# Redesigning a minibinder for a nucleotidyl transferase domain protein

The site on this target, a polymerase nucleotidyl transferase domain-containing protein from Hyphomicrobiales, posed a problem of mixed chemistry. Hydrophobic side chains lay among arginines, lysines and aspartates, spread over helices and loops. A binder had to cover the oily parts while offering partners to any charged groups it took away from water.

Target sequence: MVVTLAERKSRAIARLKAGFESATRSLAAYAATRGGRFVIFGSFARGDIHFDSDCDVMVDFPTNLARDARDAAETILREHGLKPDVHLAAEVSESLMLRVRRDGVVLP

Starting minibinder, 88 residues: NELEELKVLSQLKSPELRENYLEAVKTFRKAKKIIKENGGIENISRSDLDQVIFYLEFALEIFEDLGAKEEAKETEKLLAEAKKKQAQ

This is the structural model for those sequences.
């Protein structure tokens, strides 16, 4: 059976979408016990996913927990087949924070 | 290399199969370029390593589907090296 490049990229996007749905459940579960939150932004938050898209996440956790939460988010995203692009809220620039506020989806 | 690529292309009977093969070769070369620009896998950044693994997995799927055994073997070897680094 001959598979087109367009179909291959479409299948990759479908796998990314499925991985994203699973990853957000795991991220939400992580945050629920630790007093912080993850905010999805960028192409995954907009639903404008390309086959090579990164998954943009802002980590908004108490200072003493933030590095562990970043590490956990990167691990969770990779486990679900996603390329992590994870930012600590305390380290984001003003311009990036504006984009998060426009497009961001807060996970519980 | 170029001689092996020409041999494989001559065995692929349809333009769609040839297009898939050429895209896999291009994608594999992108991964190797990233590795080279980082001075090898030893010192590769985490974000570039993620990109390399993605490209190699995409290329490997195509090489396997096409029966491009030498290319698949080479891709698997490099992918294993990249995944070993990722686990560190």
């Amino acid at each position: 059976m001959v598979v087109t490049l367009a179909e291959r990229k479409s299948r990759a996007i479908a796998r990314l979408k499925a991985g994203f749905e699973s990853a957000t459940r795991s991220l939400a579960a992580y945050a629920a016990t630790r007093g912080g939150r993850f905010v999805i932004f960028g192409s995954f938050a907009r639903g404008d996913i390309h086959f090579d898209s990164d998954c943009d996440v802002m980590v908004d956790f108490p200072t003493n927990l933030a590095r562990d939460a970043r590490d956990a988010a990167e691990t969770i995203l990779r486990e679900h087949g996603l390329k992590p692009d994870v930012h600590l809220a305390a380290e984001v620039s003003e311009s990036l924070m504006l984009r998060v506020r426009r497009d961001g989806v807060v996970l519980p | 290399n170029e001689l092996e690529e020409l041999k494989v292309l001559s065995q692929l009977k349809s333009p769609e199969l040839r297009e898939n093969y050429l895209e896999a070769v291009k994608t594999f070369r992108k991964a190797k370029k990233i590795i080279k620009e980082n001075g090898g896998i030893e010192n590769i950044s985490r974000s570039d390593l993620d990109q390399v693994i993605f490209y190699l997995e995409f290329a490997l799927e195509i090489f396997e589907d096409l029966g491009a055994k030498e290319e698949a073997k080479e891709t698997e070897k490099l992918l294993a090296e990249a995944k070993k680094k990722q686990a560190q």

The structures and the effect of every sequence change were computed, and nothing was measured.

In the starting model, the binder's second helix lay along the target's N-terminal stretch, with binder N20 hydrogen bonding to target R8 and the backbone of V3. The third helix ran from target R78 and K83, past F51, to R8. Each mutant was built from the best design so far, the current lead, and compared with it.

Mutant 1. There was reason to expect that E16→D with E61→P made binding much weaker. Binder E16 had rested against target V2, while E61 had only grazed target R8 and R15. The mutant could not be placed reliably on the target, so its new contacts were unknown. Proline lacks the backbone NH that a helix needs, and a distorted third helix was a plausible cause, though the shorter acid at position 16 could have contributed.

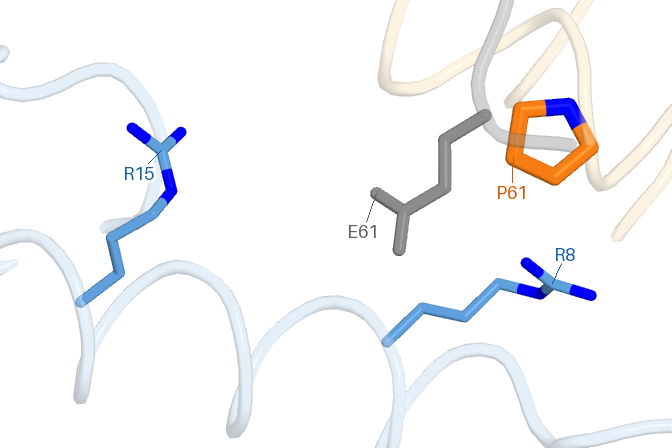
Binder E61→P near target R8 and R15, with the old side chain gray, the new one orange and target residues blue. Here and below, any dashes link polar atoms that lie close in one sampled model; the text counts only contacts that most of the models share.

Mutant 2. The binder with E16→Q and F58→I was predicted to bind far less avidly than the current lead. Binder E16 had touched target V2, and F58 had lain against target R8 and F51; afterwards, no convincing bound arrangement emerged. Glutamine keeps glutamate's shape, whereas isoleucine gives up a flat ring suited to both an arginine and another aromatic. That made position 58 the likelier culprit, although the two replacements were not separated.

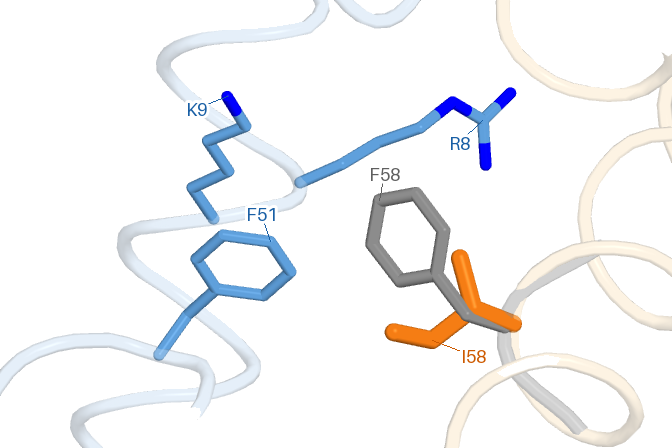
Binder F58→I beside target R8, K9 and F51, with the mutant overlaid on the earlier design's pose.

Mutant 3. L17→Y with E23→I appeared highly detrimental to predicted binding. Binder L17 had met target V2 and E23 had met target L5, but the mutant's position was too uncertain to read contacts from. Isoleucine looked like a reasonable neighbor for leucine on paper. Its branched shape may have fitted poorly, or tyrosine may have crowded the target's N-terminus.

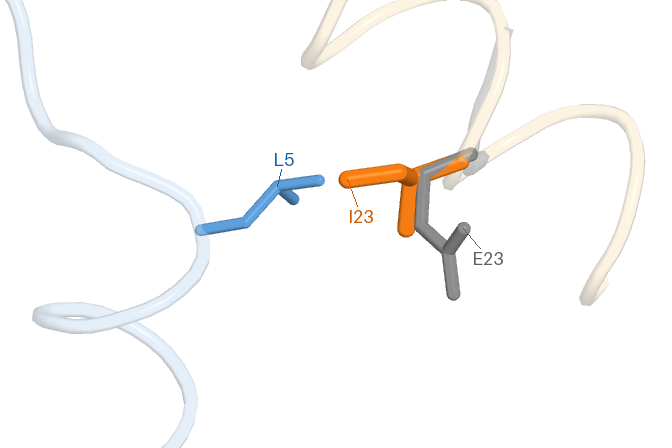
Binder E23→I next to target L5, with the mutant superimposed on the earlier design's pose.

Mutant 4. D50→P with D65→L was likely a major setback, according to the prediction. The two binder aspartates had formed salt bridges toward opposite ends of the third helix, D50 with target R78 and D65 with target R8. Neither new side chain could pair with a charge, and the modelled complex lost its defined arrangement. Removing both anchors could explain this, as could putting proline into the helix.

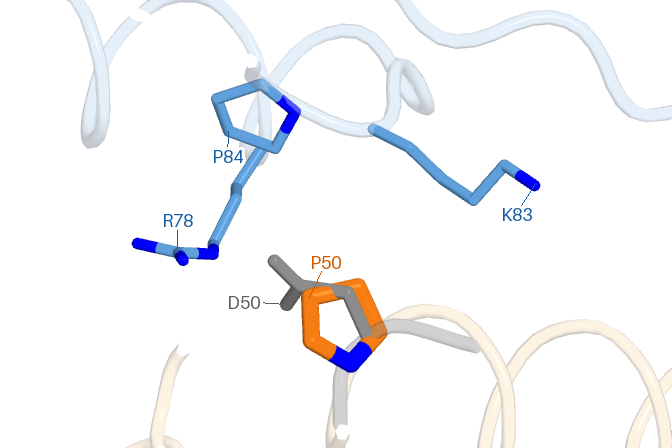
Binder D50→P near target R78, K83 and P84, with the mutant laid over the earlier design's pose.

Mutant 5. The calculations gave reason to expect much weaker binding from R46→Y with I62→R. Binder R46 had sat close to the like charge of target R78, and I62 had pressed against target R8. No dependable placement was found for the mutant. Tyrosine removed one potential repulsion, but arginine at 62 probably introduced another, putting a positive charge where a hydrocarbon had supported R8.

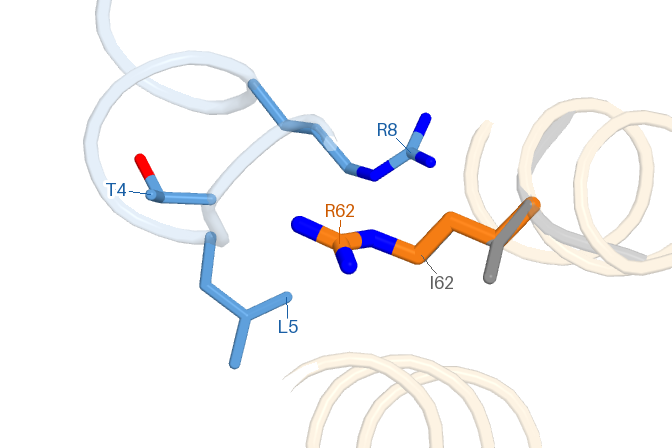
Binder I62→R near target T4, L5 and R8, with the mutant set onto the earlier design's pose.

Mutant 6. The binder with E23→F and F54→Y was expected to bind far more avidly than the current lead, and it took over that role. Where binder E23 had reached only target L5, F23 also met K9 and F51. Binder Y54 kept the old ring's contacts with target F51, D52 and K83 and added a hydrogen bond to the backbone of F51. The unchanged binder Y55 joined in, touching target F51 and D52 and hydrogen bonding to the latter. Broader nonpolar coverage and new polar partners offered a sensible explanation, but neither replacement could be credited alone.

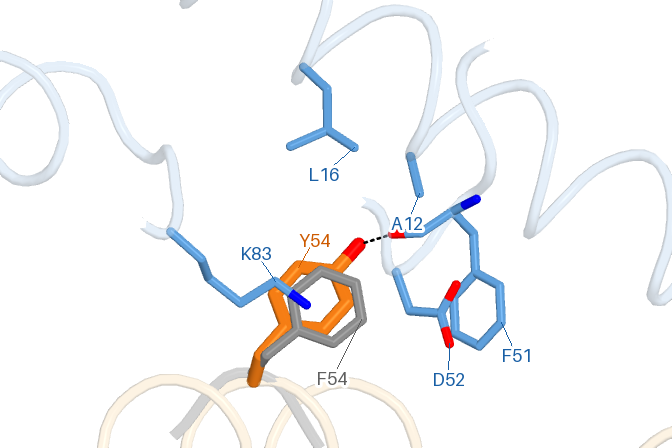
Binder F54→Y among target A12, L16, F51, D52 and K83.

Mutant 7. F58→L with E61→A appeared strongly detrimental to binding in the model. Binder F58 had spanned target R8 and F51, while E61 had merely brushed R8. The mutant had no trustworthy bound geometry. Since E61 made so little contact and alanine suits helices, the lost ring was the stronger suspect. As in mutant 2, an aliphatic side chain seemed a poor stand-in for phenylalanine here.

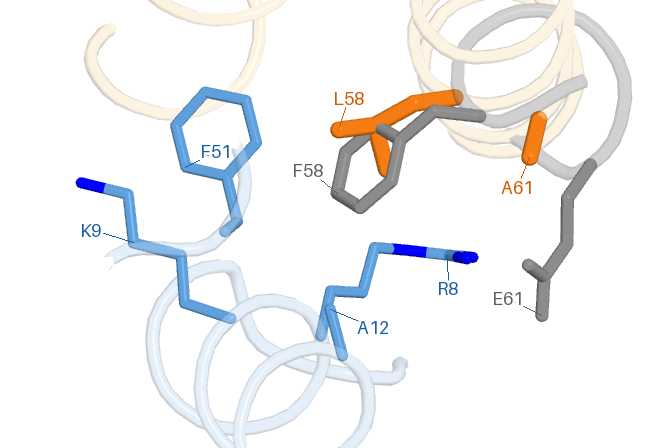
Binder F58→L and E61→A near target R8, K9, A12 and F51.

Mutant 8. L17→N with F23→P was likely a severe setback for predicted binding. Binder L17 had lain against target V2, and F23 had covered target L5, K9 and F51. What the new residues touched could not be established. Proline both removed the broad ring and threatened the second helix, and asparagine, itself a poor helix former, may have compounded the damage.

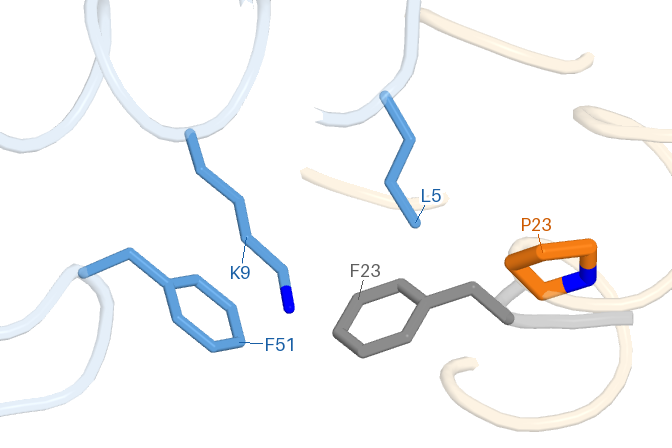
Binder F23→P facing target L5, K9 and F51.

Mutant 9. There was reason to expect that L17→A with Q51→K made binding stronger, and this mutant became the current lead. Binder A17 scarcely reached target V2, which leucine had packed against. Binder K51 gave up glutamine's hydrogen bond to target K83 but stayed alongside that residue and formed a salt bridge with target D54. Binder D50 also gained contact with target K83. The new charge pair was an attractive explanation, though alanine may have helped too; a large side chain at 17 evidently was not required.

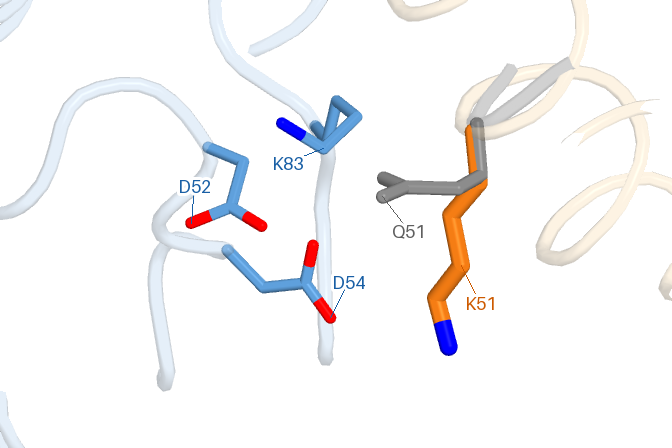
Binder Q51→K near target D52, D54 and K83.

Mutant 10. The binder with P15→A and E37→D was predicted to bind about as avidly as the current lead. Both positions belonged to the binder's second helix, and neither made consistent contact with the target before or after. With no interaction gained or lost, the flat result was unsurprising, and the replacements were not kept.

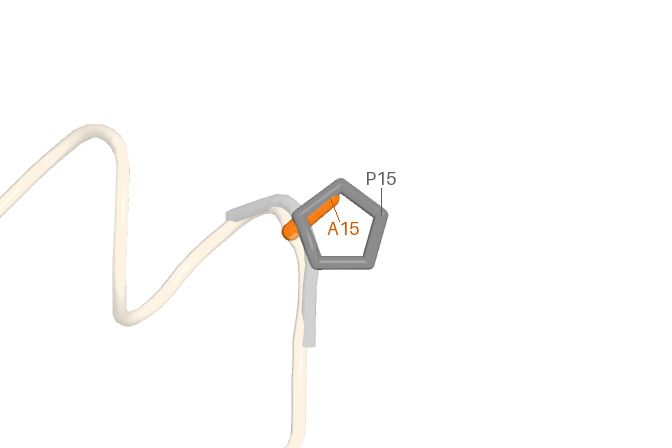
Binder P15→A, with no target residue close enough to be drawn.

Mutant 11. S47→K with E61→D appeared inconsequential for computed binding, leaving the current lead in place. Binder S47 had just grazed target P84, whereas K47 reached target D85 and formed a salt bridge. Binder position 61 remained at the fringe of target R8. An exposed salt bridge can earn little, because water already satisfies both charges and a flexible lysine must give up motion to form it.

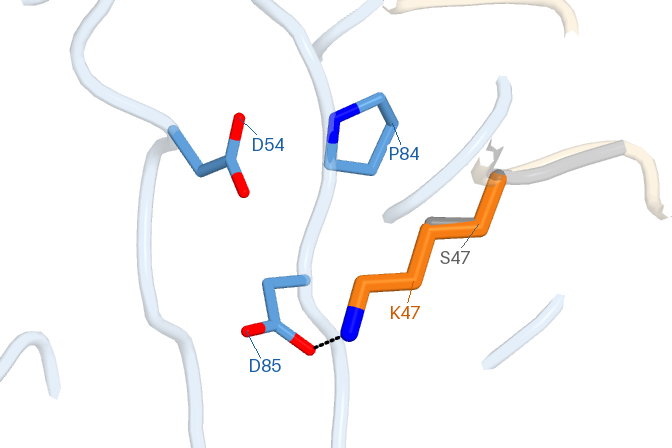
Binder S47→K near target D54, P84 and D85.

Mutant 12. K13→P with S47→K was likely a wash in the prediction, and it was set aside. Binder position 13 lay in a loop, where proline is often easier to accommodate, and neither residue there steadily touched the target. Binder K47 again traded serine's glancing contact with target P84 for a salt bridge to D85, this time packing against it as well. Seen with two different companion replacements, that bridge seemed to add little.

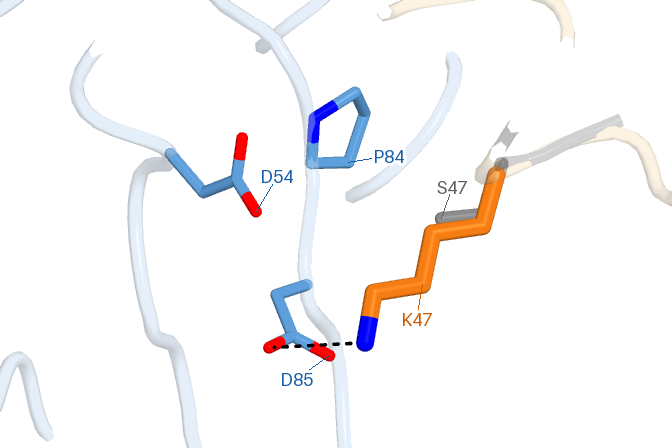
Binder S47→K in this mutant, alongside target D54, P84 and D85.

Mutant 13. There was reason to expect much weaker binding from R46→W with D50→V, so neither was retained. Binder R46 had packed against target R78 despite their like charges, while W46 hardly touched it. Binder V50 kept contact with target R78 and K83 and added P84, but lost aspartate's salt bridge to R78. Farther along, binder Y54 stopped packing against target D52, and Y55 lost its hydrogen bond to it. The charge pair may have helped position the whole helix, although the change at 46 could also have disturbed it.

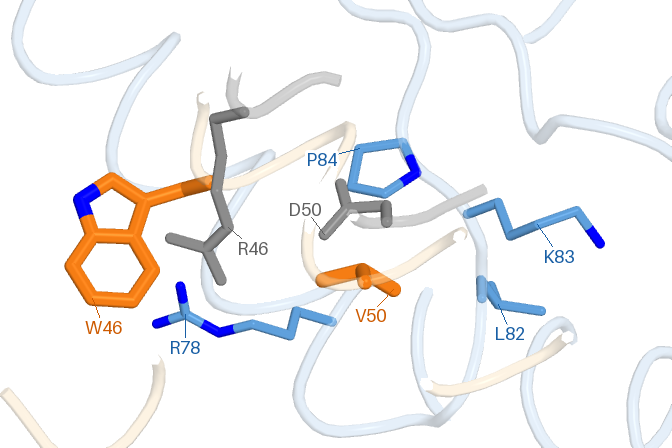
Binder R46→W and D50→V near target R78, L82, K83 and P84.

Mutant 14. The binder with A17→E and E61→D was expected to bind about as avidly as the current lead, which it did not displace. Binder E17 restored the packing against target V2 that alanine had mostly lacked, and D61, like E61, only skimmed target R8. This supported the view that covering V2 from position 17 was worth little.

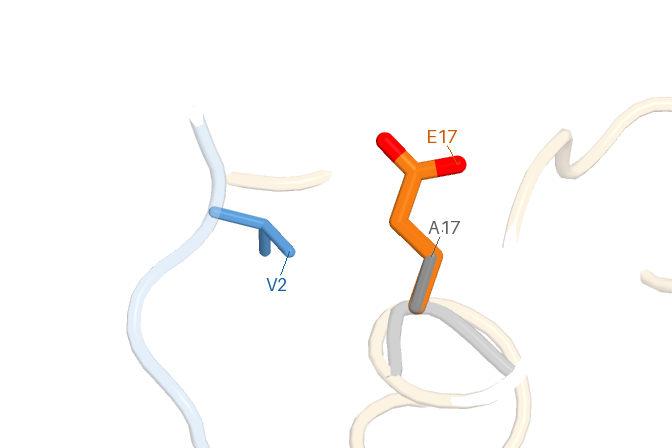
Binder A17→E beside target V2.

Mutant 15. F23→L with F58→L appeared very harmful to modelled binding and was dropped. Both binder rings had met target F51, with F23 also covering L5 and K9, and F58 covering R8. With two leucines, the binder found no well-defined seat. Hydrophobic character alone seemed insufficient, perhaps because leucine lacks the ring's reach and flat face. F58→L had also been present in mutant 7, so the cost of leucine at 23 remained unresolved.

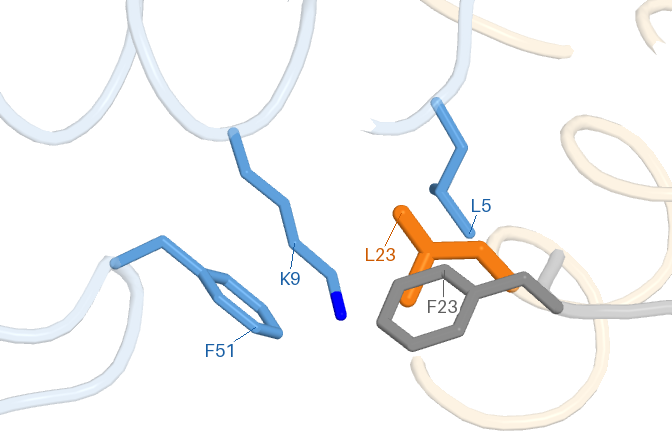
Binder F23→L near target L5, K9 and F51.

Mutant 16. E16→T with Y54→W was likely a wash by prediction, and the current lead stood. Binder T16 packed against target V2 and T4, which glutamate had only brushed. Binder W54 preserved tyrosine's contacts with target F51, D52 and K83 and extended to L16. It also kept the hydrogen bond to the backbone of F51, presumably through its ring NH. Either donor-bearing aromatic seemed to serve, and the contacts did not explain why the extra packing brought no gain.

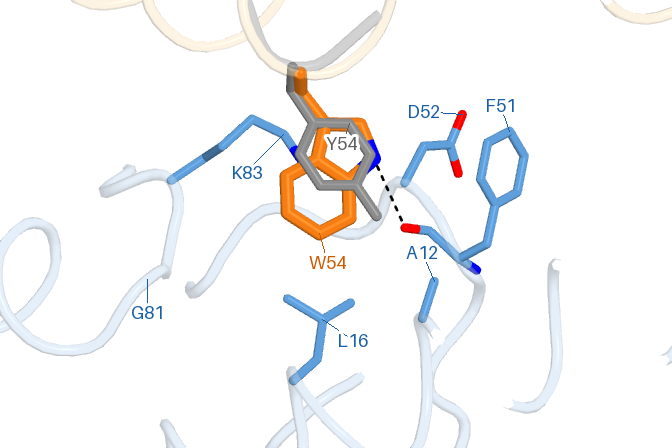
Binder Y54→W among target A12, L16, F51, D52, G81 and K83.

The best design overall was mutant 9, carrying L17→A, E23→F, Q51→K and F54→Y. Its interface was modelled with confidence, and it was predicted to bind far better than the starting design.

Final sequence: NELEELKVLSQLKSPEARENYLFAVKTFRKAKKIIKENGGIENISRSDLDKVIYYLEFALEIFEDLGAKEEAKETEKLLAEAKKKQAQ

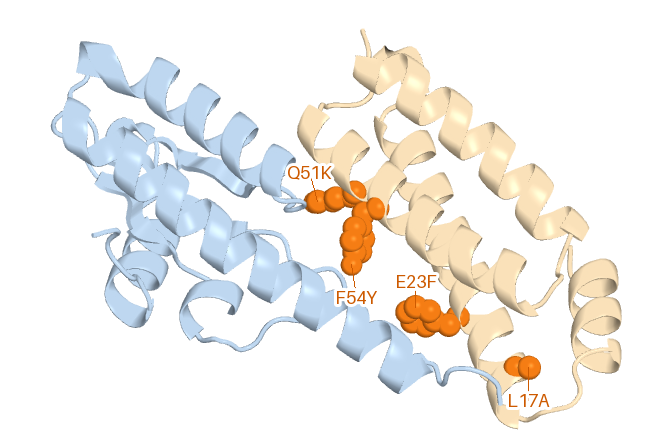
The final complex, with the target pale blue, the binder pale orange and the side chains that differ from the start shown as orange spheres.

The predictions favored aromatic rings around target F51: phenylalanines at binder positions 23 and 58, and a ring with a hydrogen bond donor, tyrosine or tryptophan, at 54. Polar partners surrounded that core, with binder D50 meeting target R78, K51 meeting target D54, and Y55 meeting target D52. Target R8 was held by binder N20, F58, I62 and D65, which supplied a hydrogen bond, nonpolar support and an opposite charge. Because replacements came in pairs, these individual roles remained inferences.

The same predictions argued against prolines within the contacting stretches of helix, aliphatic residues at binder position 58, a positive charge at 62, and stripping away the acids that faced the target's arginines. Extra contacts at the rim, from binder positions 16, 17 and 47, offered no clear predicted benefit.